Shaping a nanobody against a Bacteroidota hydrolase domain

The target is a 3-keto-disaccharide hydrolase domain-containing protein from Bacteroidota. The site combines strand residues, short helices and loops, offering aromatic, polar and charged side chains.

Target sequence: MKKSILSLSVLGLLASACGSAEKGDTEKESVQEEVAVKTETASQEEWTPLFNGQNLDGWTSYNKETVGPAWKVEDGVLYLDASNKENWQVNGGGDIVTDKVYGNFHLKLDWKISENGNSGIIFLVQELDKYKHSWNTGPEYQLLDNDGHPDGKIEKHRTGDLYDLIKATEEAENPVGEWNTSEIIVNQGKLTFKLNGVTTVETTLWNDSWNELIANSKFKNTEGFGQYQEGKIALQDHGNNVWFKNIMIKEL

Starting nanobody: QVQLQESGGGLVQAGGSLRLSCAASGSTFVINNMGWYRQAPGKEREFVATISRDGSTVYADSVKGRFTISRDNAKNTVYLQMNSLKPEDTAVYYCAVEASEDEDHPRGYYYWGQGTQVTVSS

Predicted structure:
């Protein structure tokens, strides 16, 4: 036992030993530090893949039992093939969503997008019949060709923004068609976005300020938006080619 | 389904003016943002101007003071008044609009027109 090496920053809660001690001294000695260590250790899981690099196991189309055929996997890359459209909508597309629900988490993924492309990473998503779309409940990390797409001229609609709520503090995107790394961190009501290692958004969820942001946004009349403290992760179909890889999550 | 029809292009002498129109048609949709882009031969498509539903506008630096974007929400039509035209303004002009089924669906899709040619002779 050990955890002994995992001597984290633990507060003077050191254990006191109790008499069942023959090896038991060792066993008893772990009490107080082990409690503090266990508490911290319990909140730090390993990175696990949300995308296995081979198929779409663990994902379904929003409110469906299968994944739309426009989402494809090739050479470890998950992508939306938006080449086949009808009325500007991708045939066989739609948002895809994880099977698992996450509360406190650190999501990290790589992405790239086509010229003029629009997509997003939507989190804390509820899959309930009354919510027709993932964005009814889930806030969005915007993915966009800022120069080519019309939303690039709208404040709070650009890459790295918390869509329509908070603009990124700086622009850190790579040129369109090149890979970017994005991170979303939700931990006990604190939200952080990163783009290519640069923090773009920091805010506190579920307080009066959060509700004021929503009330001043396009989501002001969207029942349930931004109100859930756990939910699924979704990747958005907004009608353009987008590629993802190295999709990893750590529960916090 | 949203269909877009641009009109108003043509050939004009440098220093002249043109007014482009783009009418959005179809049923049961709300038009949010509207804008104009242009593409000259051999060049990338570039932004010209946008106008939000509340009338807020953004212009590319190259057209500020010469071009004016406006919209008629009752007709779902966006206009681009282009004054003091230069040969460098020669391009195919495309309108782009963000449309959604109604105000309860804040995430709309962008639709593009077929384009209208503007040619400015020196």
């Amino acid at each position: 036992m050990k955890k002994s090496i995992l001597s984290l920053s633990v507060l003077g809660l050191l254990a006191s030993a109790c008499g069942s001690a023959e090896k038991g001294d060792t066993e008893k000695e772990s009490v107080q530090e082990e409690v503090a260590v266990k508490t911290e250790t319990a909140s730090q899981e390993e990175w696990t893949p949300l995308f296995n690099g081979q198929n779409l196991d663990g994902w379904t189309s929003y409110n469906k039992e299968t994944v739309g055929p426009a989402w494809k996997v090739e050479d470890g890359v998950l992508y939306l093939d938006a080449s086949n459209k009808e009325n500007w909508q991708v045939n066989g597309g739609g948002d895809i969503v994880t099977d698992k629900v996450y509360g406190n988490f650190h999501l990290k993924l790589d992405w790239k997008i086509s010229e003029n492309g629009n997509s997003g990473i939507i989190f804390l998503v509820q899959e309930l019949d009354k919510y027709k779309h993932s964005w009814n409940t889930g806030p969005e990390y915007q993915l966009l060709d800022n120069d080519g797409h019309p939303d690039g001229k709208i404040e709070k609609h650009r890459t790295g923004d918390l869509y329509d709520l908070i603009k990124a503090t700086e622009e850190a995107e790579n040129p369109v068609g090149e890979w970017n790394t994005s991170e979303i961190i939700v931990n006990q009501g604190k939200l952080t976005f990163k783009l290519n290692g640069v923090t773009t958004v920091e805010t506190t969820l579920w307080n009066d300020s959060w509700n004021e942001l929503i009330a001043n946004s396009k989501f002001k009349n969207t029942e349930g938006f931004g109100q859930y403290q756990e939910g699924k992760i979704a990747l958005q179909d907004h009608g353009n080619n987008v590629w993802f890889k190295n999709i990893m999550i750590k529960e916090l | 389904q949203v269909q877009l029809q641009e009109s108003g292009g043509g050939l004009v002498q440098a220093g002249g003016s043109l007014r482009l129109s783009c009418a959005a048609s179809g049923s049961t949709f709300v038009i949010n943002n509207m804008g104009w882009y242009r593409q000259a031969p051999g060049k990338e498509r570039e932004f010209v101007a946008t106008i939000s539903r509340d009338g807020s506008t953004v212009y590319a630096d190259s057209v500020k003071g010469r071009f004016t974007i406006s919209r008629d929400n009752a007709k779902n039509t966006v206009y681009l008044q282009m004054n003091s035209l230069k040969p460098e303004d020669t391009a195919v002009y495309y309108c782009a609009v963000e449309a959604s089924e109604d105000e309860d669906h804040p995430r709309g899709y962008y639709y593009w027109g077929q384009g209208t040619q503007v040619t400015v002779s020196s």

Numbering runs sequentially along each chain, without an antibody scheme. All structures and binding outcomes here are computed estimates, and none has been measured. Each step makes replacements in the nanobody and is compared with the working design, the best so far.

Problem: Estimate whether N33D improves, impairs or maintains binding.

Solution: It likely impairs binding. Asn33 in CDR1 rests against the target's Ile154, and with aspartate no reliable complex is predicted. A charge may be unwelcome beside this hydrophobic residue. Asn33 stays.

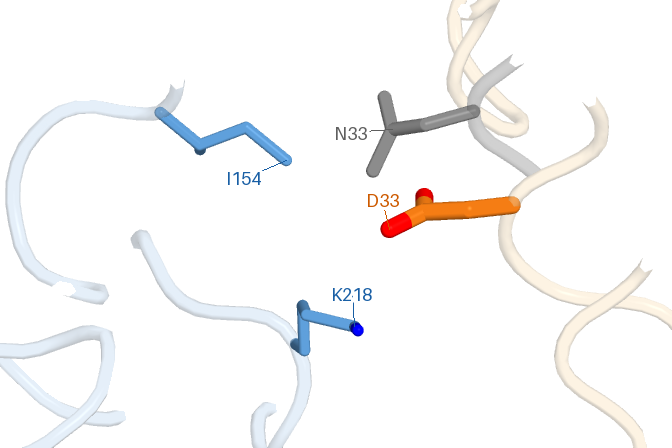
N33D near the target's Ile154 and Lys218, with the old side chain gray, the new one orange and target residues blue. Only one of the repeated predictions is pictured each time, with dashes for its possible hydrogen bonds; a bond that most other predictions lack is treated as absent in the text.

Problem: Classify the variant with P106W, R107V and Y109T as affinity-enhancing, affinity-reducing or neutral.

Solution: It is predicted to be strongly affinity-reducing and is dropped. In CDR3, Pro106 lies against the target's Trp135, Lys218 and Phe219, Arg107 forms a salt bridge with Glu140, and Tyr109 touches His238. The variant has no convincing placement. Losing the salt bridge is a plausible cause, but the replacements cannot be separated.

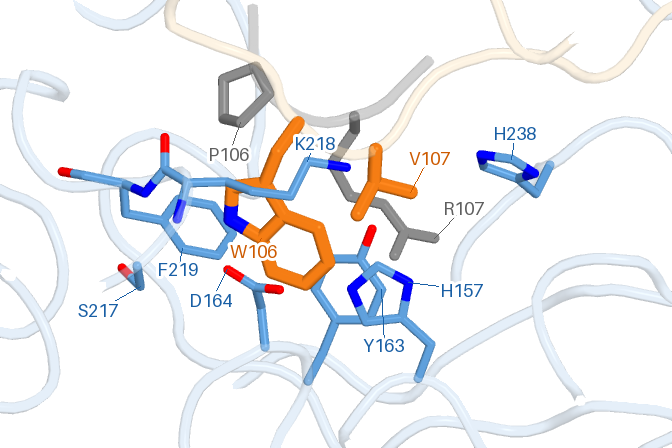
R107V and P106W overlaid on the earlier pose, near the target's Tyr163, Lys218, Phe219 and His238.

Problem: In which direction does Y110R shift affinity?

Solution: Downward; predicted affinity falls sharply. Tyr110 in CDR3 packs against the target's His149, Pro150 and Asp151 and hydrogen bonds to Asp151. Arginine might pair with that acid, yet the modelled binding mode becomes uncertain, suggesting that the ring matters. Tyrosine stays.

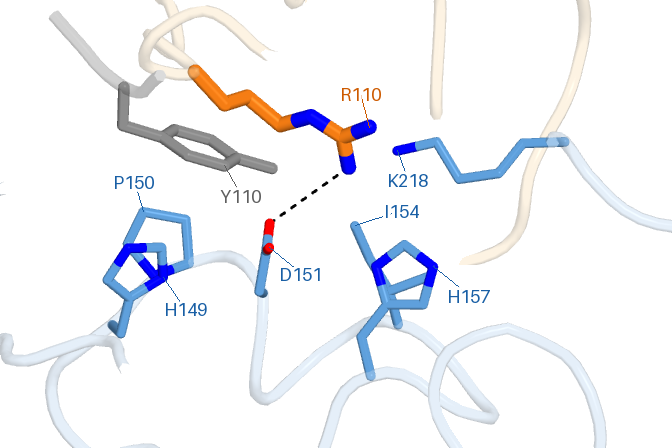
Y110R beside the target's His149, Pro150 and Asp151.

Problem: Do Y109L, Y110K and Y111T leave binding intact?

Solution: No, predicted binding suffers badly. These tyrosines meet the target's His238, the patch around Pro150, and Trp88, respectively. Without them no dependable complex emerges, though the blame cannot be divided. All are retained.

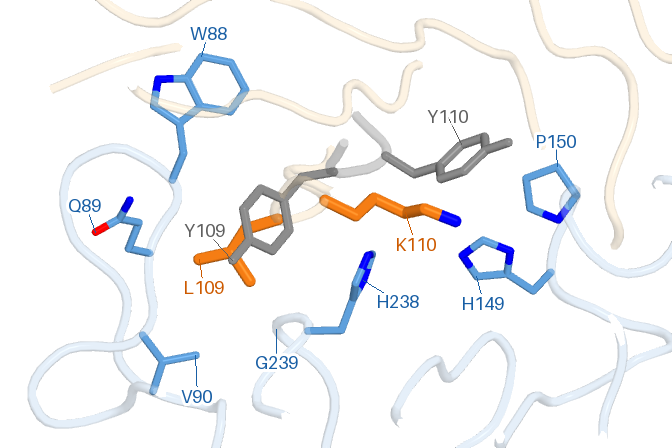
Y110K and Y109L near the target's Trp88, His149, Pro150 and His238.

Problem: True or false: E101S, P106V and Y109I together boost affinity.

Solution: True, predicted affinity goes up, and this becomes the working design. CDR3 position 101 has no lasting target contact before or after. Val106 keeps the target's Trp135 and Phe219 but loses Lys218, while Ile109 meets Trp88 instead of His238. The binder's Asp104 gains contact with His133 and a hydrogen bond to Trp135. Branched hydrophobic side chains may suit these aromatic surfaces, but no replacement can take sole credit.

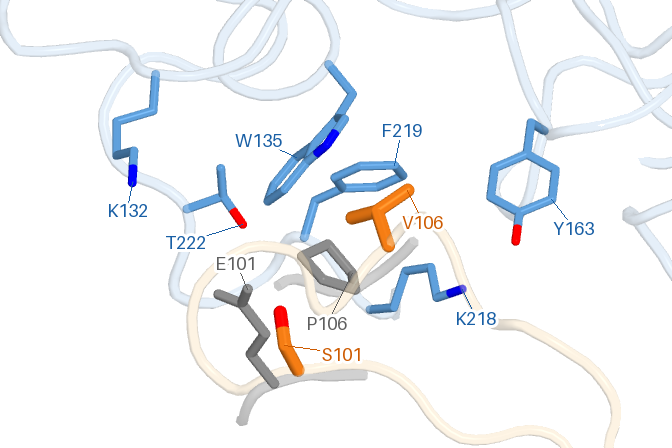
P106V and E101S, with the target's Trp135, Tyr163, Lys218 and Phe219.

Problem: Does V58D weaken or strengthen binding?

Solution: It weakens predicted binding, so Val58 stays. This CDR2 position only grazes the target's Lys153, and aspartate forms no salt bridge there. Elsewhere, the binder's Glu98 gains a salt bridge to Lys218, while its Asp104 loses the hydrogen bond to Trp135. These contacts do not clearly explain the decline.

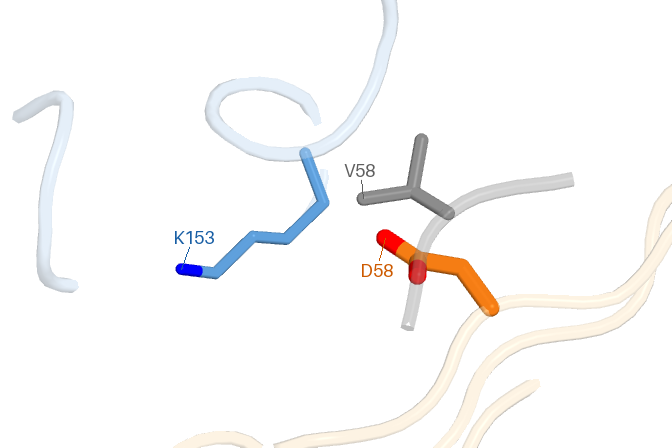
V58D near the target's Lys153.

Problem: Is N33T likely to improve, impair or maintain binding?

Solution: It likely impairs binding severely. Asn33 leans on the target's Ile154, whereas threonine leaves the nanobody without a reliable placement. Threonine is neutral, so charge alone cannot explain both losses here; asparagine's particular shape and amide may be needed. It is kept.

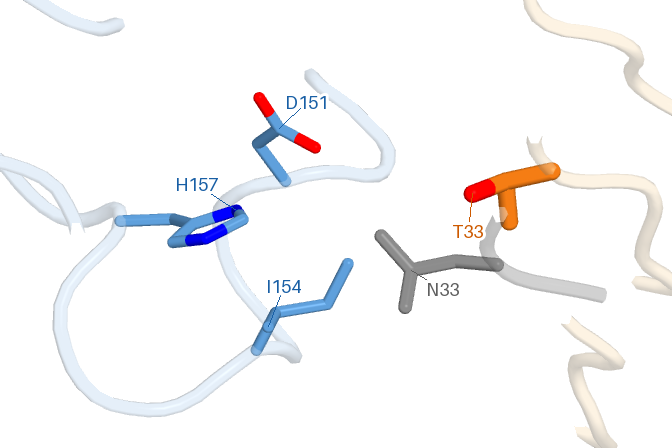
N33T near the target's Asp151, Ile154 and His157.

Problem: Is the variant with S101E and R107K affinity-enhancing, affinity-reducing or neutral?

Solution: It is affinity-enhancing in the prediction, and both replacements carry forward. Unlike serine, the restored Glu101 hydrogen bonds to the target's Gln89. In the preceding model, Arg107 pairs with the target's Asp95 and touches Asp237 and His238. Lys107 instead forms a salt bridge with Glu140, hydrogen bonds to Asn118, Gln142, Gln236 and the Ser119 backbone, and packs against Tyr163 and His238. Its compact charged tip seems suited to this polar pocket, although Glu101 may share the credit.

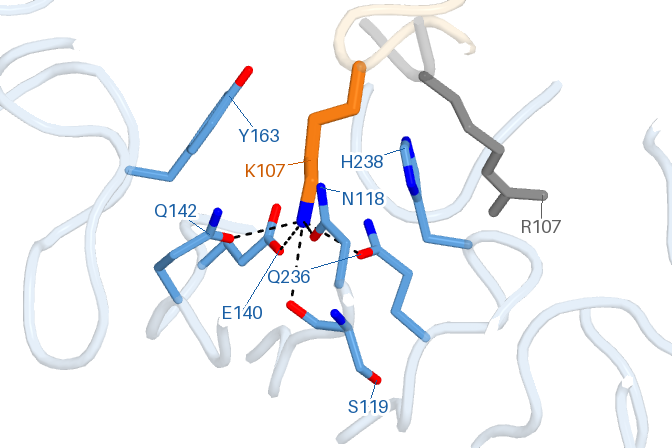
R107K among the target's Asn118, Ser119, Glu140, Gln142, Tyr163, Gln236 and His238.

Problem: Which way does Y110L move affinity?

Solution: Steeply downward, by prediction. Leucine offers neither a flat ring for the target's His149 and Pro150 nor a hydroxyl for Asp151, and no credible complex results. Hydrophobicity alone appears insufficient, so Tyr110 remains.

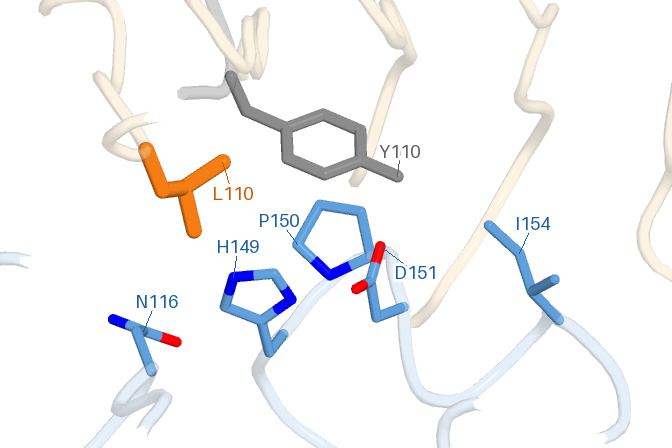
Y110L beside the target's His149, Pro150 and Asp151.

Problem: Does binding stay intact with D104G, V106P and K107R?

Solution: No, predicted binding declines, and the set is discarded. Gly104 gives up light contact with the target's His133 and Trp135. Val106 now spans Trp135, Tyr163, Lys218 and Phe219, but proline keeps only Trp135. Arg107 retains the Glu140 salt bridge and much of the polar network, though not the bond to Ser119. Thinner contact across the loop may explain the result.

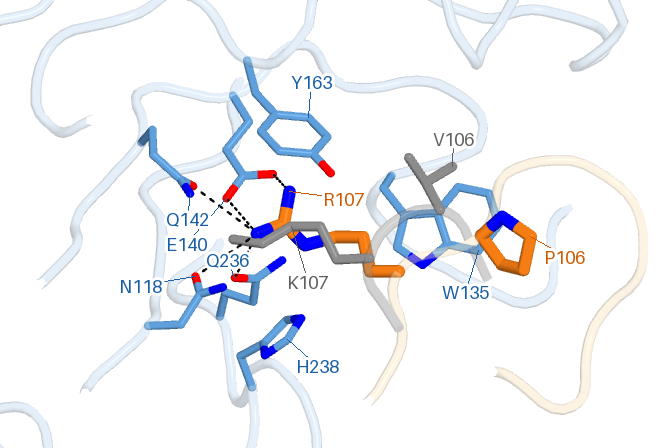
K107R and V106P near the target's Asn118, Trp135, Glu140, Tyr163 and His238.

Problem: True or false: N32D raises affinity.

Solution: True, expected affinity rises, and Asp32 joins the working design. Asn32 in CDR1 only brushes the target's Lys218. Aspartate, nearly the same size, forms a salt bridge with it, which probably explains the gain.

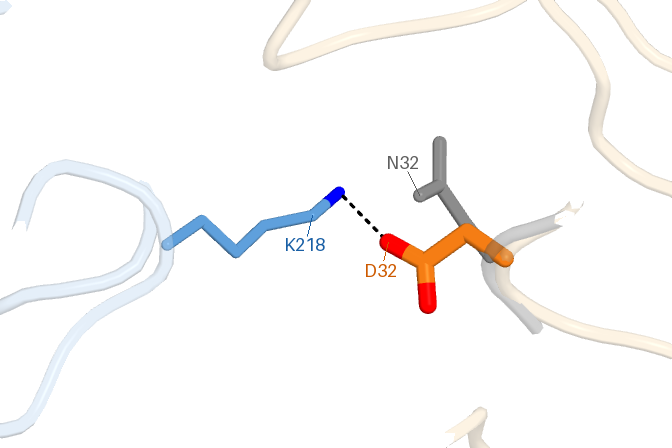
N32D and the target's Lys218.

Problem: Does S100L weaken or strengthen binding?

Solution: It strengthens predicted binding and is adopted. Neither residue at this CDR3 position holds a steady target contact. Elsewhere, the binder's Val106 backbone gains a hydrogen bond to Tyr163 and its Tyr111 gains one to Trp88. Its Glu98 loses the salt bridge to Lys218, and its Lys107 loses packing on Glu140 while keeping their salt bridge. The benefit may come indirectly, through loop shape.

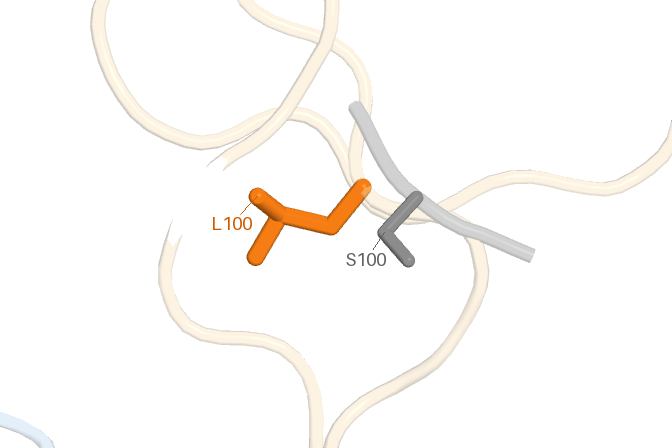
S100L, with no target residue close enough to be drawn.

Problem: Estimate whether H105S with V106P improves, impairs or maintains binding.

Solution: The pair likely maintains binding, and the working design is unchanged. His105 packs against the target's His133 and Trp135, whereas serine only skims Trp135. Pro106 packs less widely than valine but keeps Trp135, Phe219 and the backbone hydrogen bonds to Tyr163 and Lys218. Those may be enough to hold this stretch.

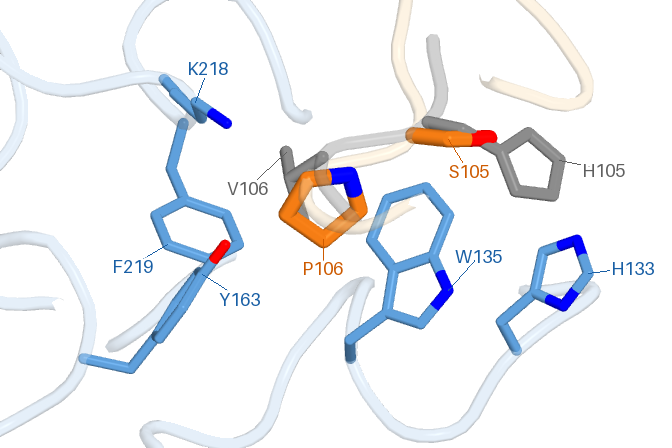
V106P and H105S near the target's His133, Trp135, Tyr163, Lys218 and Phe219.

Problem: Classify K107I with Y111I as affinity-enhancing, affinity-reducing or neutral.

Solution: The pair is predicted to be strongly affinity-reducing and is set aside. Isoleucine can reproduce neither Lys107's salt bridge to the target's Glu140 nor Tyr111's hydrogen bond to Trp88. No trustworthy complex is modelled, and either loss could be responsible.

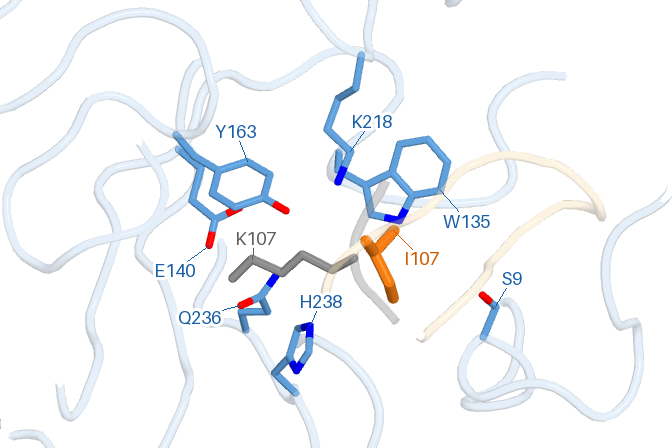
K107I near the target's Glu140, Tyr163, Gln236 and His238.

Problem: Predict the direction in which D104G, I109V and Y110F shift affinity.

Solution: Downward; affinity likely drops a long way, so none is kept. Position 104 grazes the target's Trp135 either way, and the shorter Val109 hardly reaches Trp88. Phe110 preserves packing on His149, Pro150 and Asp151 but loses the hydrogen bond, and the nanobody shifts position. The missing hydroxyl may matter, though it is not tested alone.

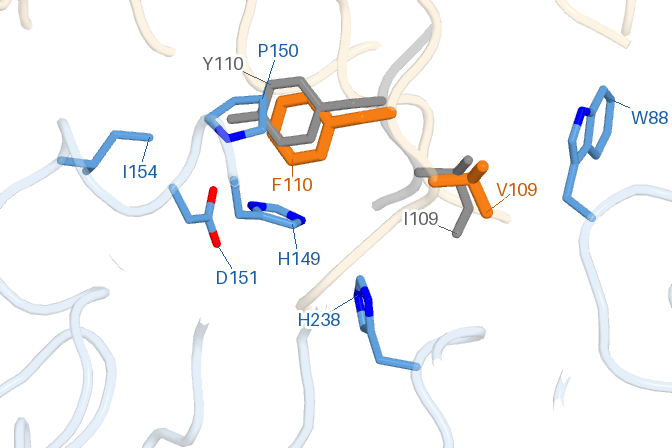
Y110F and I109V near the target's Trp88, His149, Pro150 and Asp151.

Problem: Do D32E and Y111R leave binding intact?

Solution: No, predicted binding is much poorer, and both are rejected. Glu32 keeps the negative charge but loses the salt bridge to the target's Lys218, perhaps because it is too long. Arg111 still lies against Trp88, without tyrosine's hydrogen bond, and the binder's Val106 loses its packing on Tyr163. Either replacement could contribute.

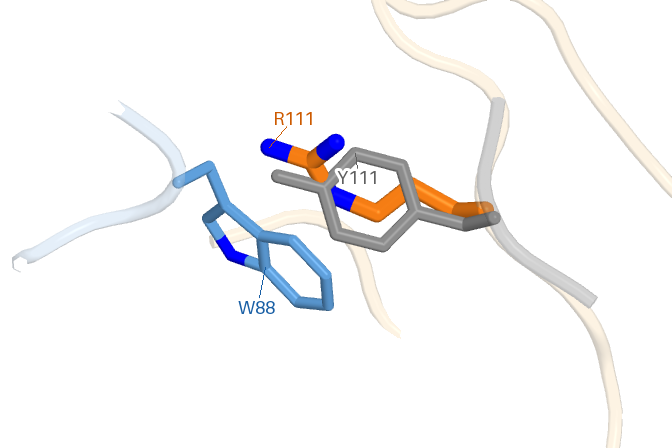
Y111R beside the target's Trp88.

The best design overall is the one reached with S100L. It differs from the start by N32D, S100L, P106V, R107K and Y109I, and is predicted to bind far better, with a confidently modelled interface.

Final nanobody: QVQLQESGGGLVQAGGSLRLSCAASGSTFVIDNMGWYRQAPGKEREFVATISRDGSTVYADSVKGRFTISRDNAKNTVYLQMNSLKPEDTAVYYCAVEALEDEDHVKGIYYWGQGTQVTVSS

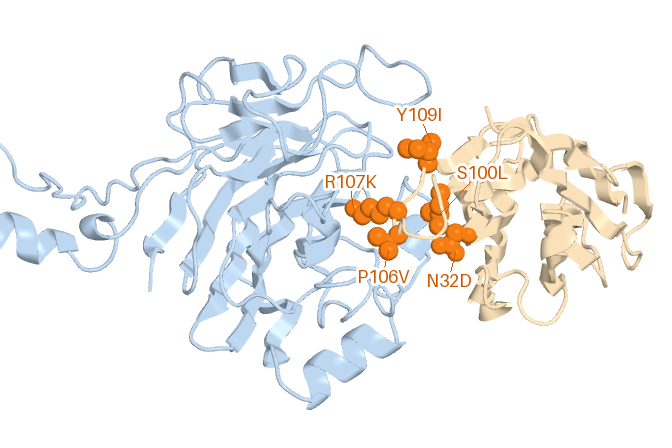
The final complex, with the target pale blue, the binder pale orange and side chains that differ from the start as orange spheres.

The predictions favor an interface carried mainly by CDR3. They favor a positive charge at binder position 107, with lysine in the best design reaching the target's polar pocket around Glu140, and tyrosine at 110, supplying a ring for His149 and Pro150 and a hydroxyl for Asp151. Compact hydrophobic Val106 suits Trp135 and Phe219, while Ile109 and Tyr111 cover Trp88, though these were only varied in combinations. Leucine at 100 appears to help indirectly.

In CDR1, the predictions favor a short acid at 32 facing the target's Lys218 and asparagine at 33 against Ile154. They argue against replacing Asn33 or Tyr110, putting aspartate at 58, or making combined changes that remove the charge at 107 or the tyrosine at 111.